# Designing a minibinder for a STAS/SEC14 domain-containing protein from Cytophagales

Target sequence: MQLHVITDSPELFIGHDTDNQWLYVDWKGEHDQESSQAACLLMLESLRAWPCHKILNDNSGITSTTVQLTLWGAWWLNEMRTAGLQYIAWVLPRSLLARQAVETVVHAIDAPRVGTFDDVASAYVWLQQQQPEPQLS

Starting binder: SREEEIEEVVEFAMDLLRFLRRRGKSVNPEKTAEAFAGRAEKRLGEEGAREIIREVLRRYREEFEEQ

Predicted starting complex, target first:
């Protein structure tokens, strides 16, 4: 992947993959509810600036998280969907506790469509195979 | 051709493996090779998929493990 870098911090990396027409998002280290919401807002800003239908959401670098699905999370997903997001390939954390927290959140998502994976390569291949729909009715 | 399509899939897999190494991500060459071969199996058959796996793993060892 050759990425146009949008955000690059110790906690979060966001890049745009022009060949695949998606955002790659790499979450790193510890994330509580506040830092998770900040990361989610950066993702939304990035999607609005770099419109595409797909995100490769890499949580494999998360070491600890307390994230939970809330009304705020539901708002964020709706904003992402309105901005054009149709597919998320979600790479789960390697840590057992962090994985369980993220799985609980992901299991509650009906839209956009979510695939879950244990590695980036499986997520990458799956995401490439998804075809954005011209009509979402 | 069949050989050109196999080469293209192998190079896509190798490009991702190089990317993951550059970013310091955990790398599983076997799982990567299997994911890309599985995508190509419909067009190339089971034999083509095995060839992709073999070639990706061979190139990965040569590039990163057998210096």
């Amino acid at each position: 992947m050759q990425l146009h870098v949008i955000t690059d911090s110790p906690e979060l990396f966001i890049g745009h993959d022009t060949d695949n027409q998606w955002l790659y998002v790499d979450w790193k280290g510890e994330h509580d509810q506040e830092s998770s919401q900040a990361a989610c807002l950066l993702m939304l800003e990035s999607l609005r600036a770099w419109p595409c239908h797909k995100i490769l959401n890499d949580n494999s670098g998360i070491t600890s998280t307390t994230v939970q699905l809330t009304l705020w999370g539901a708002w964020w997903l709706n904003e992402m969907r309105t901005a054009g997001l149709q597919y998320i390939a979600w790479v789960l954390p390697r840590s057992l506790l962090a994985r369980q927290a993220v799985e609980t959140v992901v299991h509650a998502i009906d839209a956009p469509r979510v695939g879950t994976f244990d590695d980036v390569a499986s997520a990458y291949v799956w995401l490439q195979q998804q075809q954005p729909e011209p009509q979402l009715s | 051709s069949r050989e050109e399509e196999i080469e293209e899939v192998v190079e896509f897999a190798m490009d991702l493996l190089r990317f993951l190494r550059r970013r310091g991500k955990s790398v599983n060459p076997e799982k990567t090779a299997e994911a890309f071969a599985g995508r190509a199996e419909k067009r190339l058959g089971e034999e083509g998929a095995r060839e992709i796996i073999r070639e990706v793993l061979r190139r990965y060892r040569e590039e990163f493990e057998e210096q």

All structures and outcomes below were computed by a prediction model, not measured, and real binding may differ.

## T32R + R39D

In the binder's second helix, T32 rested on target A121, while R39 lay against target V125 and Q129 and hydrogen-bonded to Q128. The double mutant severely underperformed the starting design in silico. The model could not place it reliably, so no new contacts could be read. A bulky arginine may have crowded A121, or a short carboxylate may have suited V125 poorly.

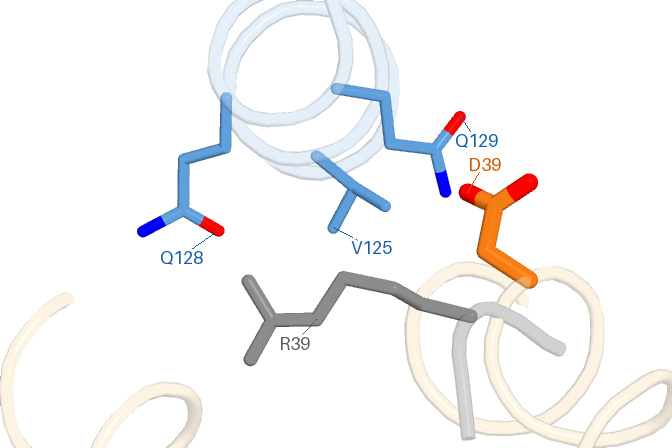
R39D near target V125, Q128 and Q129, with the old side chain in gray, the new one in orange and target residues in blue. Here and below, any dashes link polar atoms that lie close in one sampled model; the text counts only contacts that most of the models share.

## F19Y + A35M

The binder's F19, in the first helix, packed against target M1, L3 and Y24; A35, in the second, only grazed target A121, S122 and V125. Predicted affinity fell sharply. Y19 kept the same partners and M35 pressed on A121 and S122, but binder D15 lost its hydrogen bond to the target's M1 backbone, and binder K25 and K31 packed less well. The added bulk may have shifted the binder.

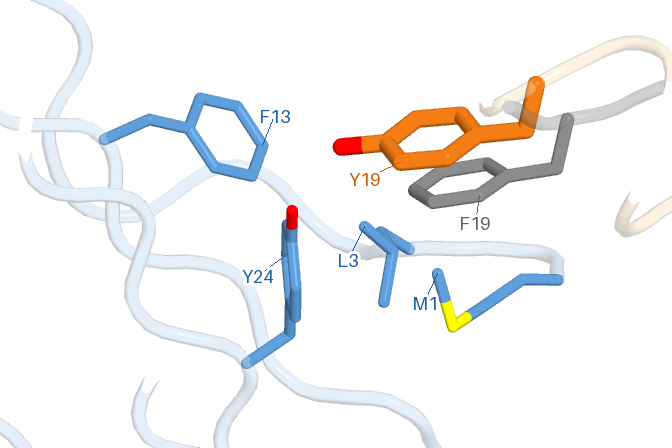
F19Y beside target M1, L3, F13 and Y24.

## K25R

From the loop after the binder's first helix, K25 lay along target D26, formed salt bridges with D26 and D58, and hydrogen-bonded to S60. Arginine brought a large predicted loss. Only the D26 salt bridge survived. Charge alone was evidently insufficient: lysine's compact ammonium group probably fitted where a broad, flat guanidinium could not.

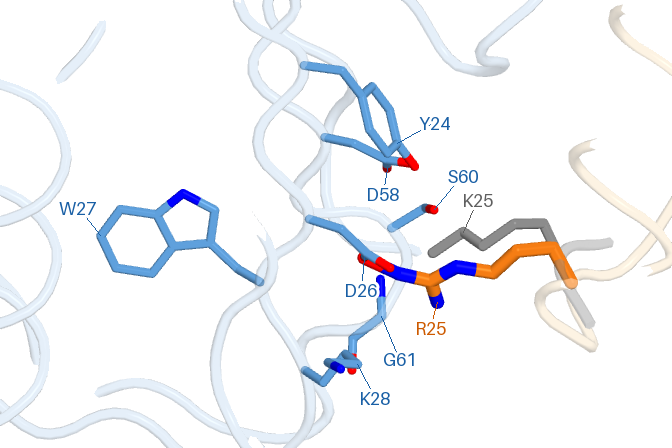
K25R among target residues including D26, D58 and S60.

## K31E

K31, in the binder's second helix, packed against target D119 and formed a salt bridge with it. The reversal was expected to hurt binding. E31 put a negative charge beside D119, probably turning attraction into repulsion.

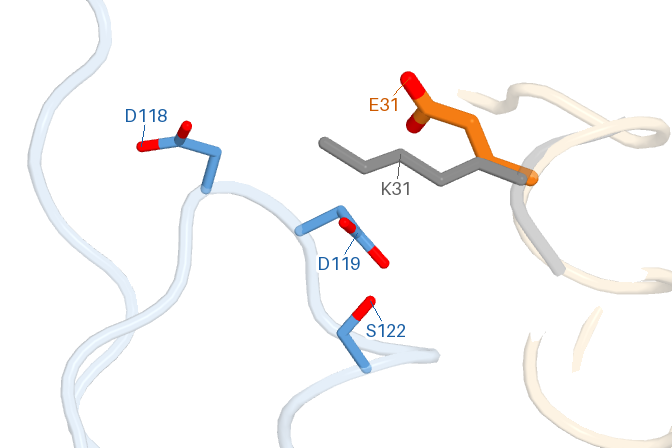
K31E near target D118, D119 and S122.

## F19V + R39A

Both mutations shortened binder side chains: F19 had covered target M1, L3 and Y24, and R39 had reached V125, Q128 and Q129. The mutant outperformed the starting design in silico and became the parent. V19 retained only M1, and A39 only V125. Binder L16 gained contact with M1, while binder D15 came close to the like-charged target D19. Smaller residues may have let the helices settle better, though neither mutation could be credited separately.

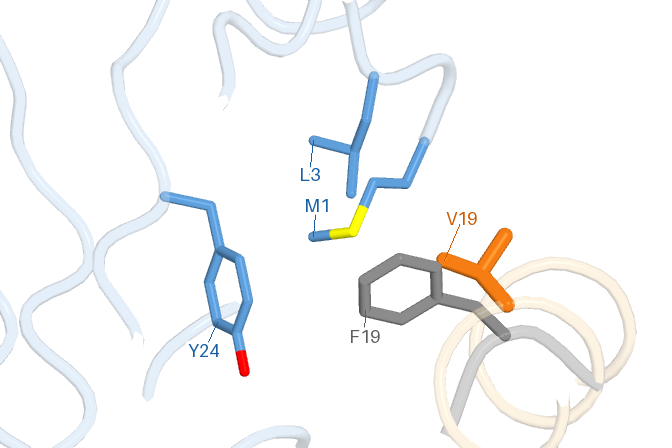
F19V beside target M1, L3 and Y24.

## F12T

F12, in the binder's first helix, had no consistent contact with the target. With threonine, predicted affinity rose, and this mutant became the parent, carrying F12T + F19V + R39A. T12 packed on target Y124, suggesting that a small branched side chain could nestle against that ring where phenylalanine had not.

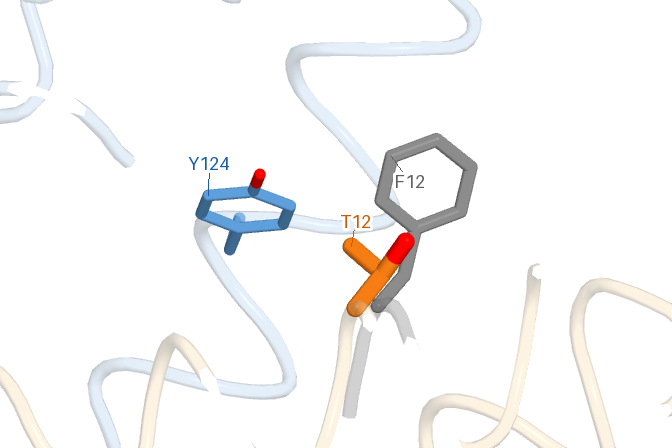
F12T next to target Y124.

## K25L + K31D

These mutations replaced the binder lysines that paired with target D26 and D58 (K25) and D119 (K31). By the model, the mutant was far less likely to bind. L25 touched target Y24 and D26 but could form no salt bridges, and D31 faced D119 with like charge. Both changes plausibly weakened the match to an acidic surface.

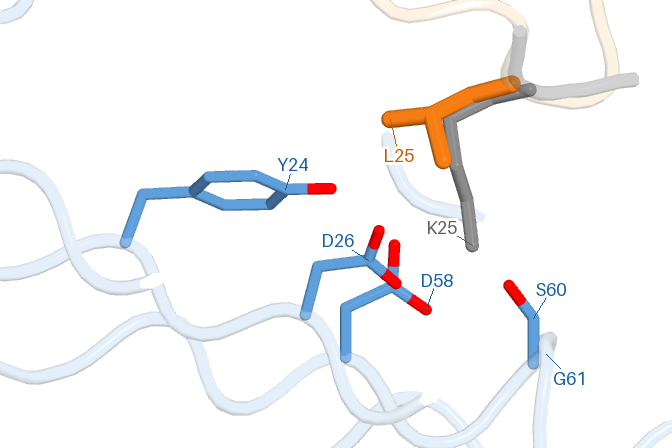
K25L among target residues including Y24, D26, D58 and S60.

## Y60F

Y60, in the binder's third helix, made no lasting target contact. Removing its hydroxyl left predicted affinity essentially unchanged, and the parent was kept. F60 also stayed clear of the interface, which probably explained the indifference.

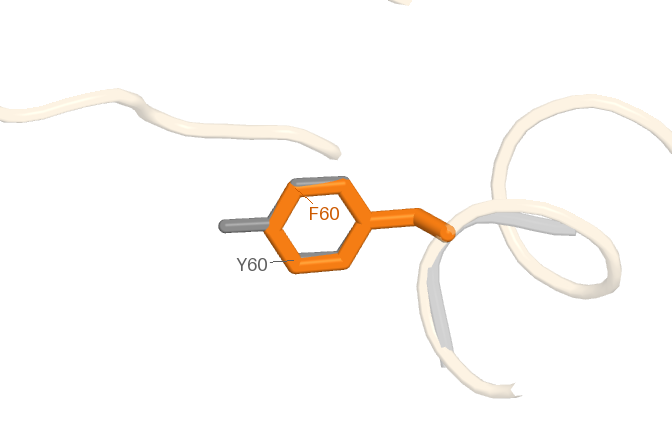
Y60F, with no target residue close enough to show.

## R23E + F36T

In the parent's first helix, R23 formed a salt bridge with target D8 and packed on F13, close to the positive K28. Binder F36, in the second helix, lay on target Y124 and V125. The pair produced a large predicted loss, and the model found no dependable arrangement for the complex. Placing an acid near D8 and removing an aromatic ring from a hydrophobic patch could each have contributed.

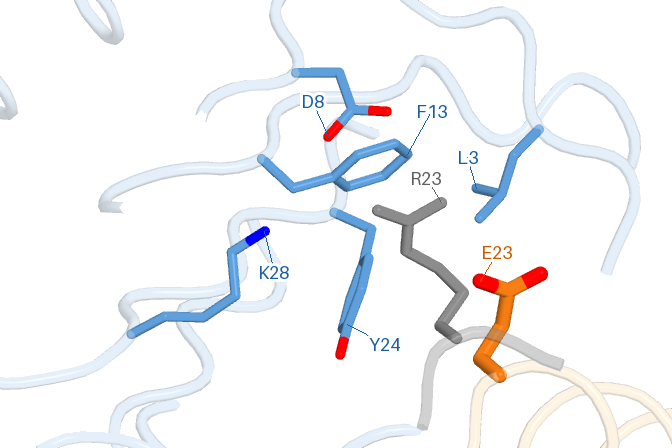
R23E near target residues including D8, F13 and K28.

## L20A + A39R

L20, in the binder's first helix, packed on target V120, and A39 on V125. This mutant underperformed the parent by a wide margin in silico. A20 no longer reached the target, while the restored R39 kept V125 and regained its Q128 hydrogen bond. Binder R23 switched from target D8 to D26. Lost hydrophobic packing was a likely cause, but the returning arginine may also have cost something.

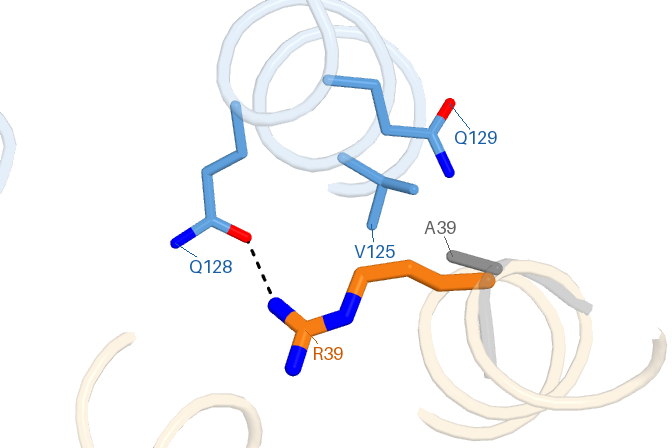
A39R beside target V125, Q128 and Q129.

## E51R

E51 sat in the binder's third helix without a regular target partner. Reversing its charge was expected neither to help nor to hurt, and was not carried forward. R51 found no partner either, so charge here seemed to matter little.

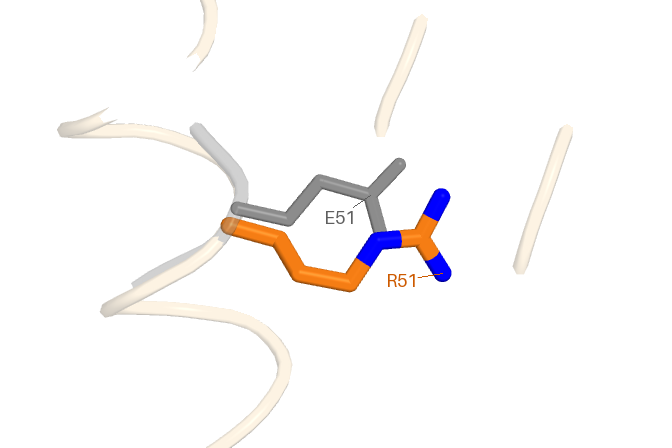
E51R, with no target residue within drawing range.

## D15M + K25R

D15, in the binder's first helix, hydrogen-bonded to the target's M1 backbone and lay near the acidic target D19; K25 engaged target D26, D58 and S60. Predicted affinity dropped steeply. M15 traded the hydrogen bond for packing on target Q2. R25 held D26 and S60 but missed D58 and approached the positive target R94. Since K25R had been costly alone, little could be concluded about D15M.

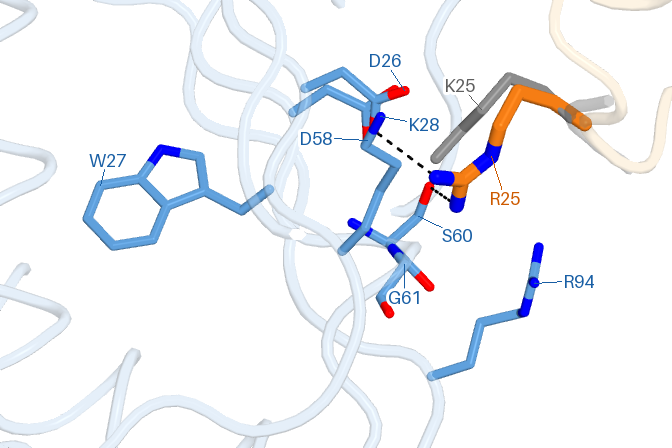
K25R among target residues including D26, D58, S60 and R94.

## S26Y + K31R

The binder's loop residue S26 only brushed target R94 in the parent, while K31 was salt-bridged to target D119. The mutant performed about as well as the parent in silico and was not adopted. Y26 packed on R94, R31 barely reached D118 and D119, and binder R23 moved from target D8 to D26. Either the new packing offset the lost K31 bridge, or that bridge mattered less than avoiding an acid there.

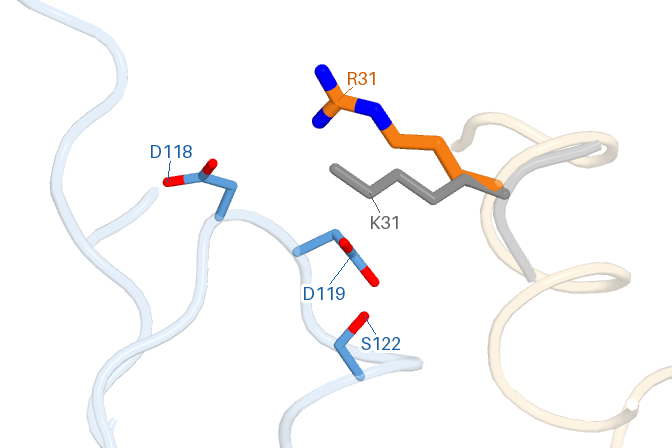
K31R near target D118, D119 and S122.

## L20N

This mutation put a polar amide where binder L20 had packed on target V120. The model judged binding less likely. N20 hardly touched V120, binder K25 lost its hydrogen bond to target S60, and binder R23 exchanged target D8 for D26. Asparagine was probably too short and polar to cover the valine.

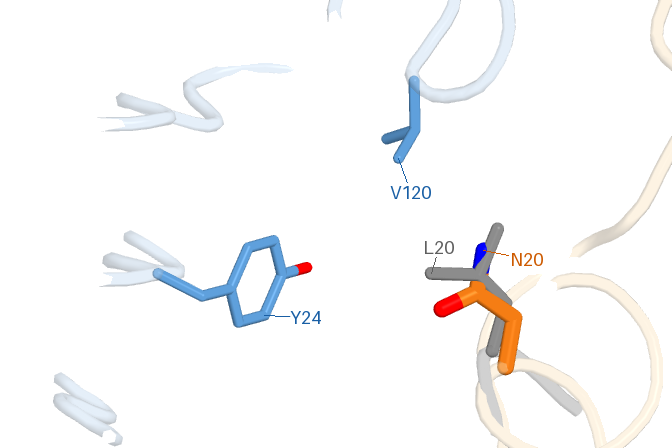
L20N beside target Y24 and V120.

## L20M

Here binder L20, the partner of target V120, became methionine. Predicted affinity held level, and the parent stayed. M20 packed on both V120 and target Y24, and R23 again moved to D26, a switch that therefore seemed harmless in itself. Taken with alanine and asparagine, the result suggested that position 20 needed a sizable nonpolar side chain.

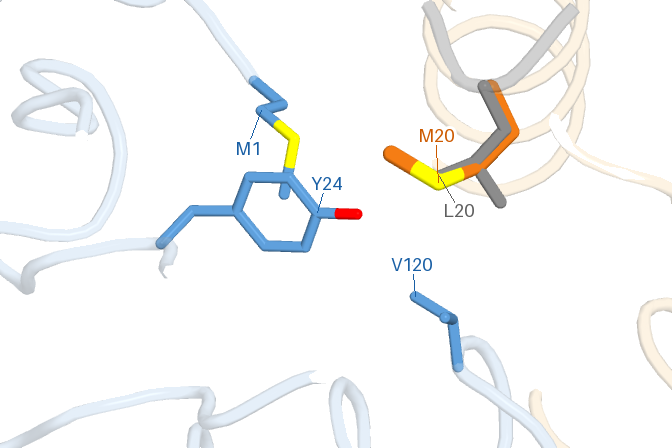
L20M beside target M1, Y24 and V120.

## L16F + K25F

L16, in the binder's first helix, touched target M1, A121 and Y124, and K25 occupied the site formed by target D26, D58 and S60. The two phenylalanines were expected to hurt badly. F16 added target V120 to its contacts and F25 lay on F13, Y24 and D26, but the lysine's polar bonds vanished and binder T12 left target Y124. Extra packing apparently could not make up for these losses.

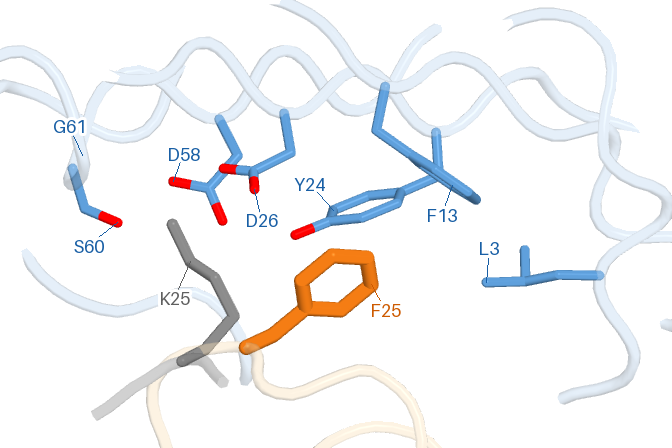
K25F among target residues including F13, Y24, D26 and D58.

## F36V + A39T

In the binder's second helix, F36 covered target Y124 and V125, with A39 also on V125. A large predicted loss followed. V36 only skimmed V125, T39 kept its contact, and binder T12 lost Y124. Valine was probably too small to replace the ring, although F36V was not tested alone.

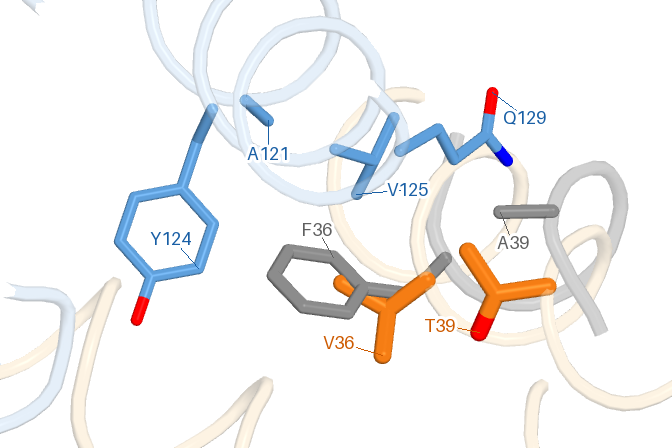
F36V + A39T facing target A121, Y124, V125 and Q129.

## E4A + S26R

E4, early in the binder's first helix, had no stable target contact, and S26 lightly touched target R94. There was no appreciable predicted gain or loss, so the parent remained. A4 stayed off the interface, while R26 packed against R94 despite their like charges. Packing and repulsion may have cancelled, or this position may simply have been permissive.

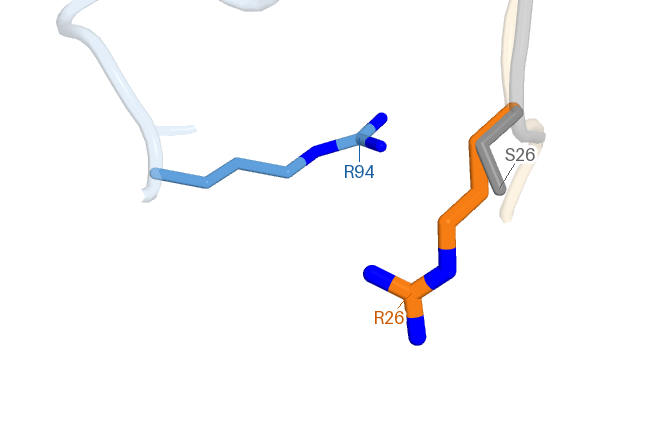
S26R next to target R94.

## The final design

The best design carried F12T + F19V + R39A. It greatly outperformed the starting binder in silico, and its interface was predicted with confidence.

Final binder: SREEEIEEVVETAMDLLRVLRRRGKSVNPEKTAEAFAGAAEKRLGEEGAREIIREVLRRYREEFEEQ

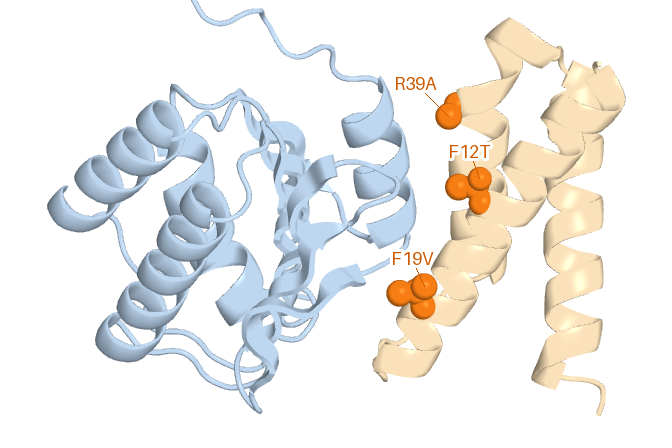
The whole final complex, with the target in pale blue, the binder in pale orange and side chains that differ from the start as orange spheres.

## What the target wants from a binder

The predictions favor lysine at binder position 25, bridging target D26 and D58 and hydrogen-bonding to S60; every mutant that replaced it, even with arginine, fared far worse. They also favor avoiding acids at 31, opposite target D119, and probably at 23, where arginine paired with target D8 or D26.

On the hydrophobic surface, the model prefers leucine or methionine at binder position 20 against target V120, rather than a small or polar residue. The best design also kept L16 on target M1, A121 and Y124, F36 on Y124 and V125, and D15 bonded to the M1 backbone, though these were only ever changed alongside other residues.

Around that core, the predictions favor small side chains: threonine at 12 against target Y124, and valine at 19 together with alanine at 39. Mutants that included bulkier residues at 32 or 35, facing target A121, did poorly. The changes tried at binder positions 4, 26, 51 and 60 brought no net predicted benefit, and added contacts alone were no sign of a better design.